# Fitting a minibinder to ribosomal protein eL30

A protein surface that mixes oily side chains, positive charges and exposed backbone makes competing demands on a binder. Covering nonpolar groups is usually favorable, but each polar group that loses its water needs a new partner. The site studied here poses that problem. It lies on large ribosomal subunit protein eL30 from Euryarchaeota, and the design facing it is an 89-residue minibinder.

Target sequence: MQIDLDKSLRSVMRTGKVLVGTRQAIKASKRGVAKLVIVASNCPGEVKKQIKESNVPVYEFPGMSVDLGPMCGKPFIVSALTILDAGESDIMALARGVQSA

Starting binder sequence: EPIDISAYLDGDNFVIDLNGEELRMLYRPGRSPEETHYYGEYEVNAVSYFEDGIEYANVFVIHDETQKWYEFTFERDGDDFILIAVEEH

In silico complex, binder last:
Amino acid sequence: MQIDLDKSLRSVMRTGKVLVGTRQAIKASKRGVAKLVIVASNCPGEVKKQIKESNVPVYEFPGMSVDLGPMCGKPFIVSALTILDAGESDIMALARGVQSA
Amino acid sequence: EPIDISAYLDGDNFVIDLNGEELRMLYRPGRSPEETHYYGEYEVNAVSYFEDGIEYANVFVIHDETQKWYEFTFERDGDDFILIAVEEH
């Protein structure tokens, strides 16, 4: 299923609960509260490894952290975005297309 | 807790002094550094841009737990970056 990622991200930032940053992505994944983690293409491999040690879906955003930031409505770069609650967003469709290792 | 910040160039590196701790990023004028650095519980990154022929760098300092963040706007003056604005979010 294809979603309009730009629209879905703006919606989850507005109506959901999200955390920005690589440290929160790792922490929330280990705590079992992360529903989905979105990583930029240049997210460090060690960060992705630690997230994937948990049973959380990981979606690899097809762009760099400099692109993901503005897509999340932030003026800074974002290497990882953690979805705790999708709110009204259809962002969790990304999890259905992704398998945890 | 106040953040005392300054910035300058040292060769090809954009150097951020954050409460006495230096963070170094590879710098190319008008290109955003893609590096993320850490200071305590903060994630630190920067973007660079030109506006009306003037070079700027914005340094973002994002607290991991609270998700609150600062935006520090610097204007380039030679090898120095002069702090001209601070925003809290």

Both the structures and the binding effects described here are computed, not measured. Each step makes a mutation in the incumbent, the best design so far, and only mutations predicted to improve it are carried forward.

## The nonpolar face of strand 6

Binder F60, on strand 6, rests against target P75 and F76. What does F60V do?

The variant is predicted to bind far worse and is discarded. V60 still touches target F76 but no longer reaches P75, and binder N45 loses its hydrogen bond to the backbone of target I77. The short valine probably cannot cover the surface that the aromatic ring does, which may also unsettle the polar contact.

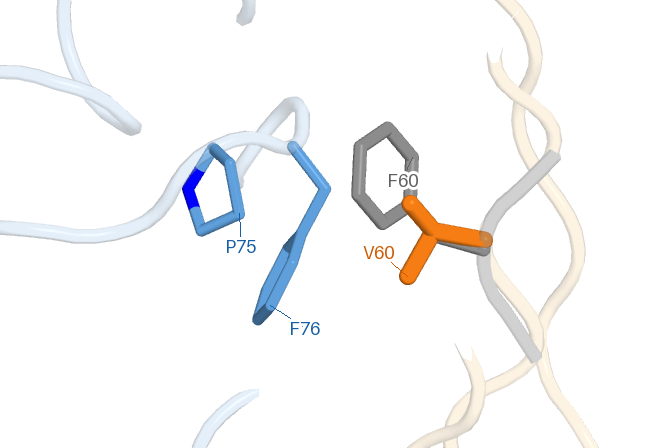
F60V beside target P75 and F76, with the old side chain in gray, the new one in orange and target residues in blue. Each close-up shows one of several predicted models, with close polar atoms joined by dashes; the text follows the consensus of the predictions, so the two can differ.

On the same strand, binder I62 also touches target F76. How does I62W fare?

This mutation is predicted to be strongly deleterious, so I62 stays. W62 contacts target V20, K74 and F76 and hydrogen-bonds to the V20 backbone. Meanwhile, binder D64 trades its salt bridge with target R23 for one with K27 and comes against Q24. The bulky ring may force a less favorable fit nearby, a reminder that added contacts need not improve an interface.

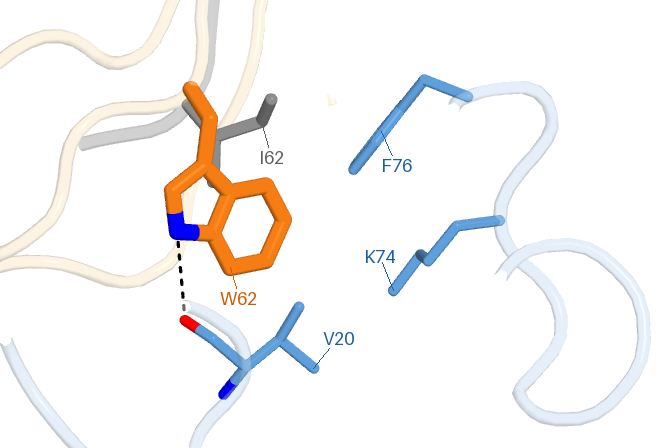
I62W with target V20, K74 and F76.

## Positions outside the contact surface

Binder D17, on strand 2, makes no lasting contact with the target. Does D17N matter?

The change is predicted to be neutral and is not kept. N17 has no stable target partner either, so the charge removed here probably has little bearing on the interface.

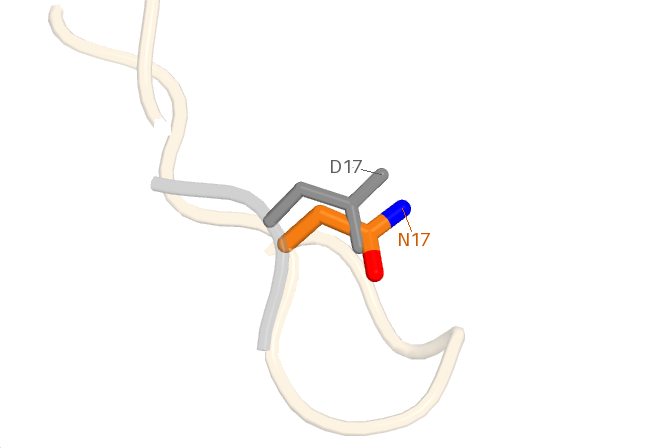
D17N, with no target residue near enough to be drawn.

Binder R28 lies in a loop, also without a regular partner on the target. What follows from R28V?

Better binding is predicted, and the variant becomes the incumbent. A long, charged side chain gives way to a small nonpolar one, but V28 does not engage the target steadily either. The contacts do not explain the gain.

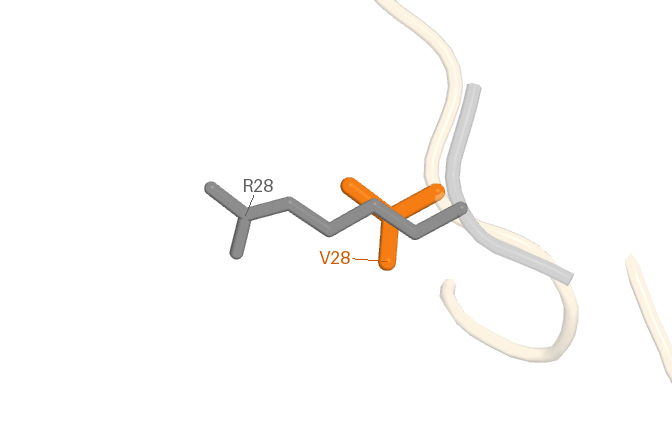
R28V, with no target residue within drawing range.

Binder V61 sits between F60 and I62 on strand 6 but has no persistent target contact. What is the effect of V61L?

It is predicted to be beneficial and joins R28V in the incumbent. L61 forms no lasting contact of its own. Elsewhere, the backbone of binder Y42 gains a hydrogen bond to target R23, and binder E43 gains packing against target G21 and a hydrogen bond to T22. Because neighboring side chains on a strand point in opposite directions, leucine may adjust the sheet from behind its binding face.

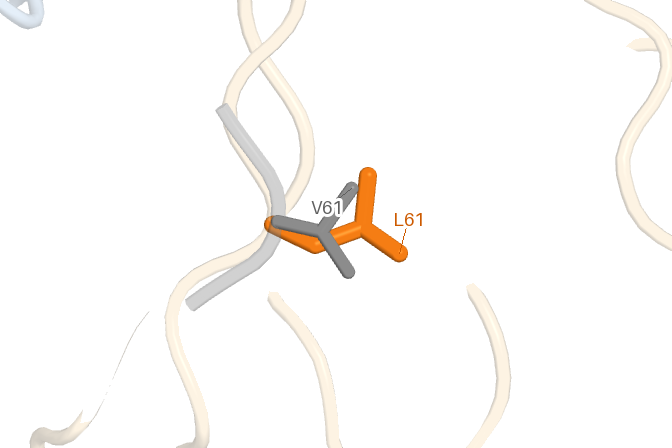
V61L, with no target residue close enough to appear.

Binder P29 is a loop residue with no consistent target contact. How does the design respond to P29E?

Predicted binding is essentially unchanged, and P29 remains. E29 finds no steady partner, and the loop seems to tolerate both a rigid proline and a flexible, charged glutamate.

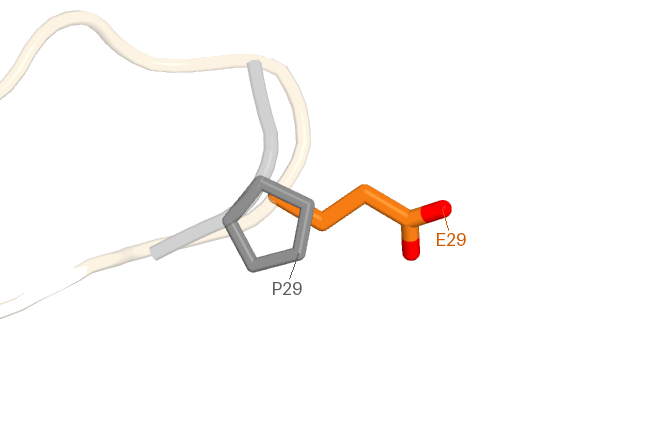
P29E, with no target residue in close range.

## The polar contacts around target V20 to Q24

Binder Q67, on strand 7, lies against target L19 and V20 and hydrogen-bonds to the V20 backbone. What happens with Q67M?

The variant is predicted to bind worse and is dropped. M67 preserves the packing but cannot make the hydrogen bond. Binder Y38 shifts its hydrogen bond from target T22 to the R23 backbone, while binder Y42 and E43 lose their contacts with target R23 and G21, respectively. New packing of binder T36 on target I77, and of binder I62 on target V20, does not compensate. The glutamine amide likely helps align the two surfaces.

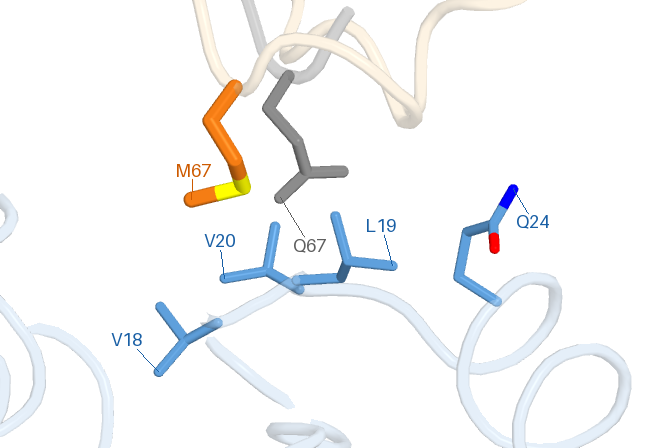
Q67M with target V18, L19, V20 and Q24.

Binder E43, on strand 5, touches target G21 and hydrogen-bonds to the backbone and side chain of T22. Where does E43Y lead?

The prediction is deleterious, so E43 is retained. Y43 still touches target G21 but makes no hydrogen bond to T22. Target R23 also loses its bonds to binder Y42 and D64, the latter turning to target Q24 and K27. A carboxylate can accept hydrogen bonds from a backbone amide and a hydroxyl together, which probably suits this threonine better than a large ring does.

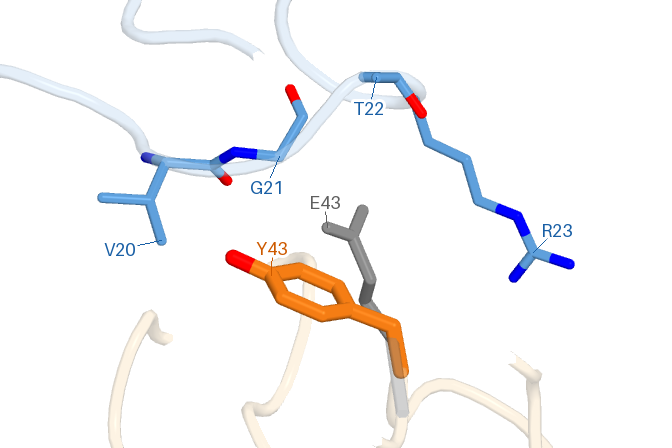
E43Y with target V20, G21, T22 and R23.

Binder loop residue D64 lies against target R23, forms a salt bridge with it, and uses its own backbone to hydrogen-bond to target Q24. What does D64S change?

Worse binding is predicted, and the incumbent stands. S64 keeps only the backbone bond to target Q24. The contacts that binder Y42 and E43 gained with V61L also disappear. Uncharged serine cannot form a salt bridge, and the loss may leave target R23 and its surroundings less well held.

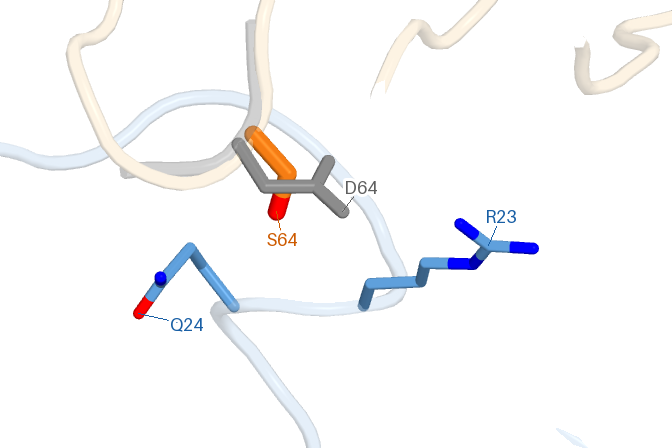
D64S with target R23 and Q24.

## Strand 7 at target P75 and F76

Binder W69, on strand 7, covers target P75 and F76. How does W69I turn out?

It is predicted to be highly deleterious and is rejected. I69 contacts target F76 but not P75, and binder N45 loses its hydrogen bond to the target I77 backbone. The same pattern appears with F60V, suggesting that a side chain here needs reach and breadth as well as nonpolar character.

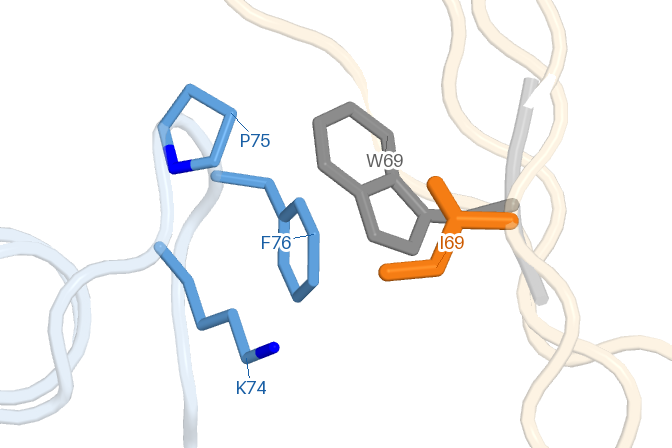
W69I with target K74, P75 and F76.

## The rim and the supporting sheet

Binder E41, in a loop, only grazes target R23. Does E41D make a difference?

The mutation is predicted to be neutral and is not adopted. D41 keeps the negative charge and the same marginal contact, so side-chain length seems to matter little here.

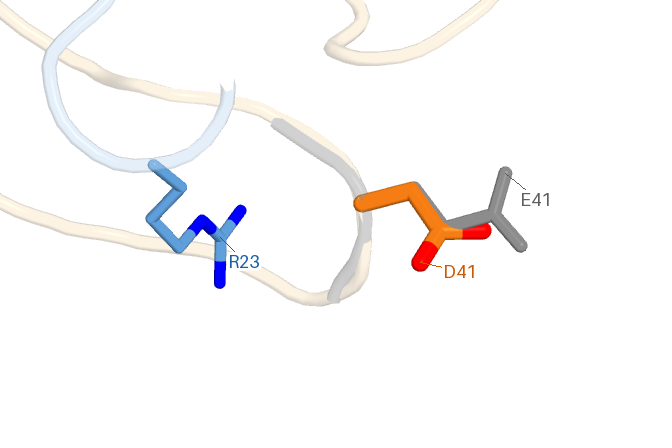
E41D with target R23.

Binder A57, on strand 6, has no sustained contact with the target. What comes of A57M?

This variant is predicted to bind better, making R28V+A57M+V61L the incumbent. M57 has no sustained target contact either. The larger side chain might improve packing within the binder, but the contacts offer no explanation.

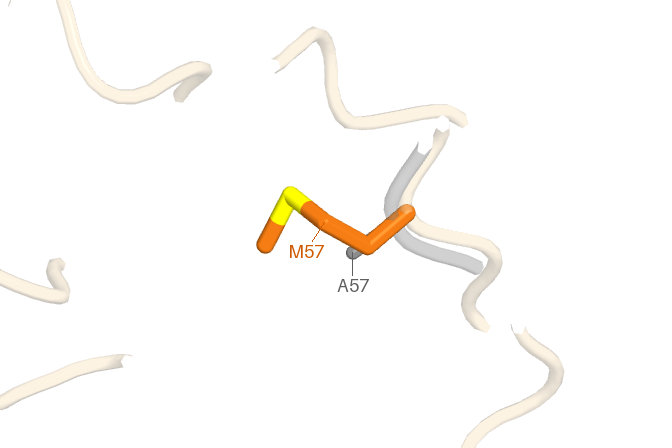
A57M, with no target residue near enough to show.

With M57 in place, binder E41 still just brushes target R23. What does E41D do in this background?

Again the predicted effect is neutral, and E41 stays. D41 remains at the fringe of target R23. Binder E34 gains hydrogen bonds to target S65 and to the backbones of S65 and V66, without evident benefit, perhaps because such bonds merely replace ones to water.

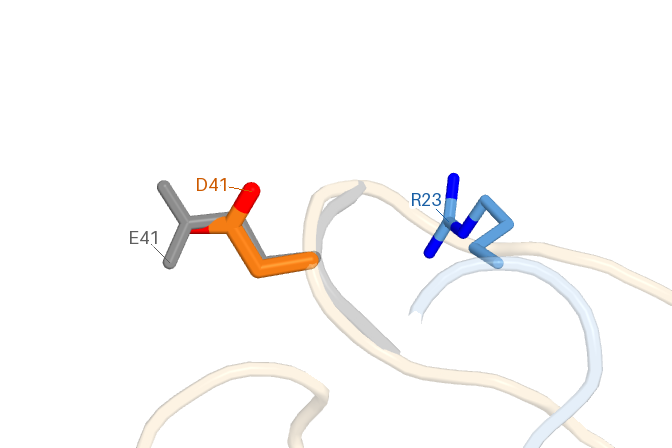
E41D in the M57 background, with target R23.

## In and around the patch at target F76

Binder I62 continues to rest on target F76. What is the result of I62A?

Far worse binding is predicted, and the mutation is set aside. A62 still touches target F76, but binder Y42 loses its bond to target R23, and binder E43 loses its contacts with target G21 and the T22 backbone. Together with I62W, this suggests that position 62 acts as a spacer: either too much or too little bulk disturbs the neighboring polar contacts.

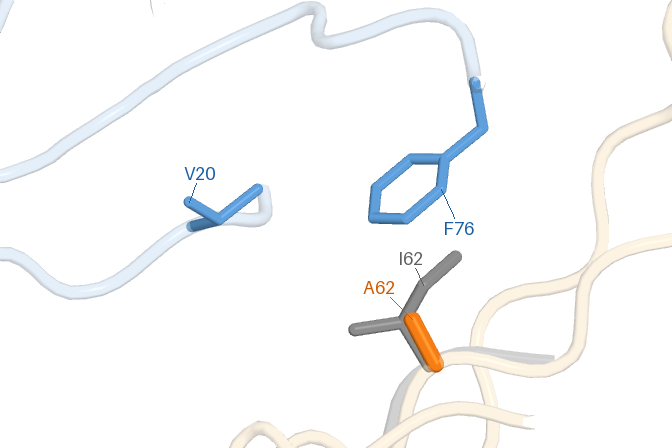
I62A with target V20 and F76.

Binder loop residue E35 makes only glancing contact with target I77. How does E35V compare?

The variant is predicted to bind about as well as the incumbent, which is kept. V35 hardly reaches target I77, although binder E43 gains a hydrogen bond to the target R23 backbone. The valine is probably too distant to bury useful nonpolar surface.

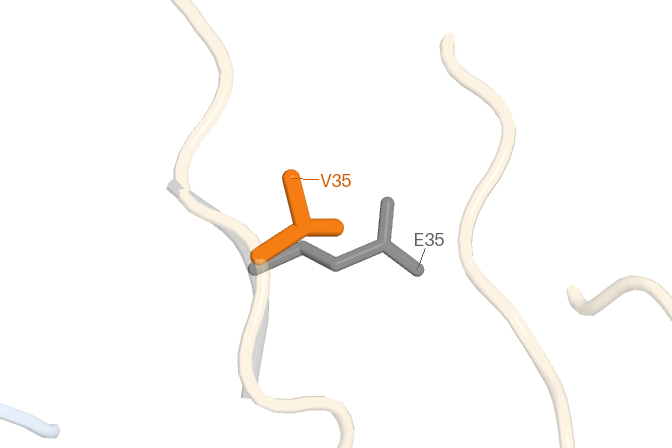
E35V, with no target residue close enough to be drawn.

Binder W69 still lies across target P75 and F76. What about W69Y?

This step is predicted to be neutral, so W69 remains. Y69 maintains contact with both target residues, unlike I69. The comparison suggests that a broad aromatic ring is what counts, and that it need not be tryptophan's.

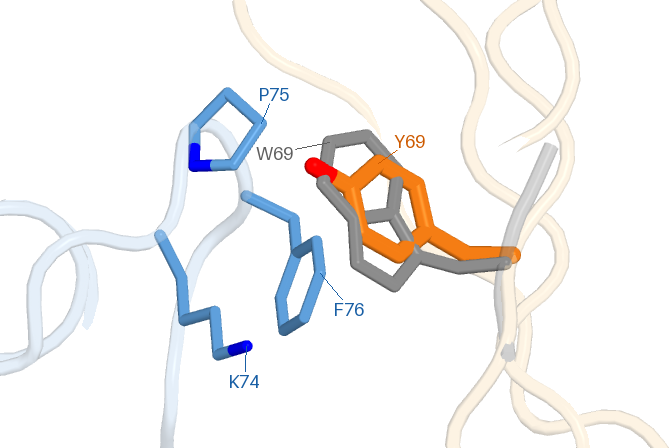
W69Y with target K74, P75 and F76.

## The loop facing target R23

Binder D64 holds its salt bridge with target R23 and its backbone hydrogen bond to target Q24. What does D64R bring?

The mutation is predicted to be severely deleterious and is not kept. The variant cannot be placed reliably on the target, so its contacts are unknown. Repulsion between the new arginine and target R23 is a plausible cause, consistent with the smaller penalty when D64S simply removes the charge.

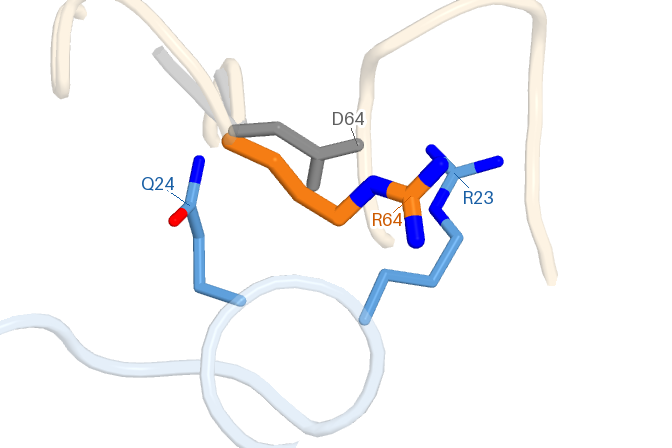
D64R laid onto the incumbent's pose, with target R23 and Q24.

## The interface as a whole

The best design overall is R28V+A57M+V61L. It is predicted to bind far better than the starting design, and its interface is modelled with confidence.

Final binder sequence: EPIDISAYLDGDNFVIDLNGEELRMLYVPGRSPEETHYYGEYEVNAVSYFEDGIEYMNVFLIHDETQKWYEFTFERDGDDFILIAVEEH

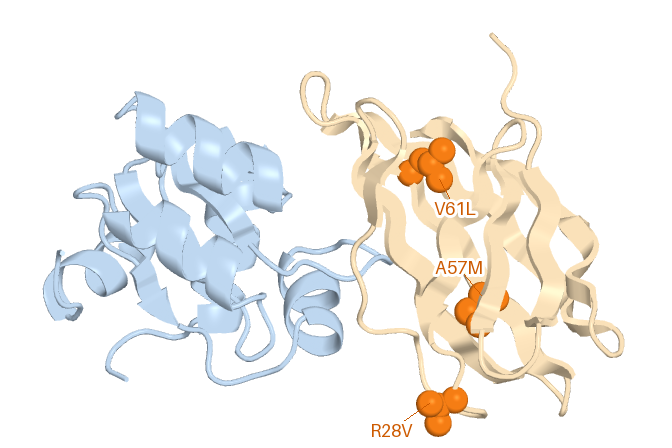
The final complex, with the target in pale blue, the binder in pale orange and side chains that differ from the start as orange spheres.

The predictions favor broad nonpolar cover over target P75 and F76. That means an aromatic ring at binder position 60, tryptophan or tyrosine at 69, and a medium-sized side chain such as isoleucine at 62. Binder V47 also touches target F76, and binder N45 hydrogen-bonds to the target I77 backbone, though neither is tested by mutation.

Beside that patch, the predictions favor matched polar partners: an amide at binder position 67 for the target V20 backbone, a carboxylate at 43 for target T22, and a negative charge at 64 for target R23. Binder Y38, E65 and the backbones of G40 and Y42 extend this network in the final model.

The changes to avoid are short, branched replacements for the aromatic rings, much larger or smaller side chains at binder position 62, loss of the hydrogen bonds at 43 and 67, and removal or reversal of the charge at 64. Rim positions 35 and 41 tolerate the mutations tried. All the predicted gains come from positions without lasting target contact, so these results favor preserving the central contacts while exploring the binder residues behind and around them.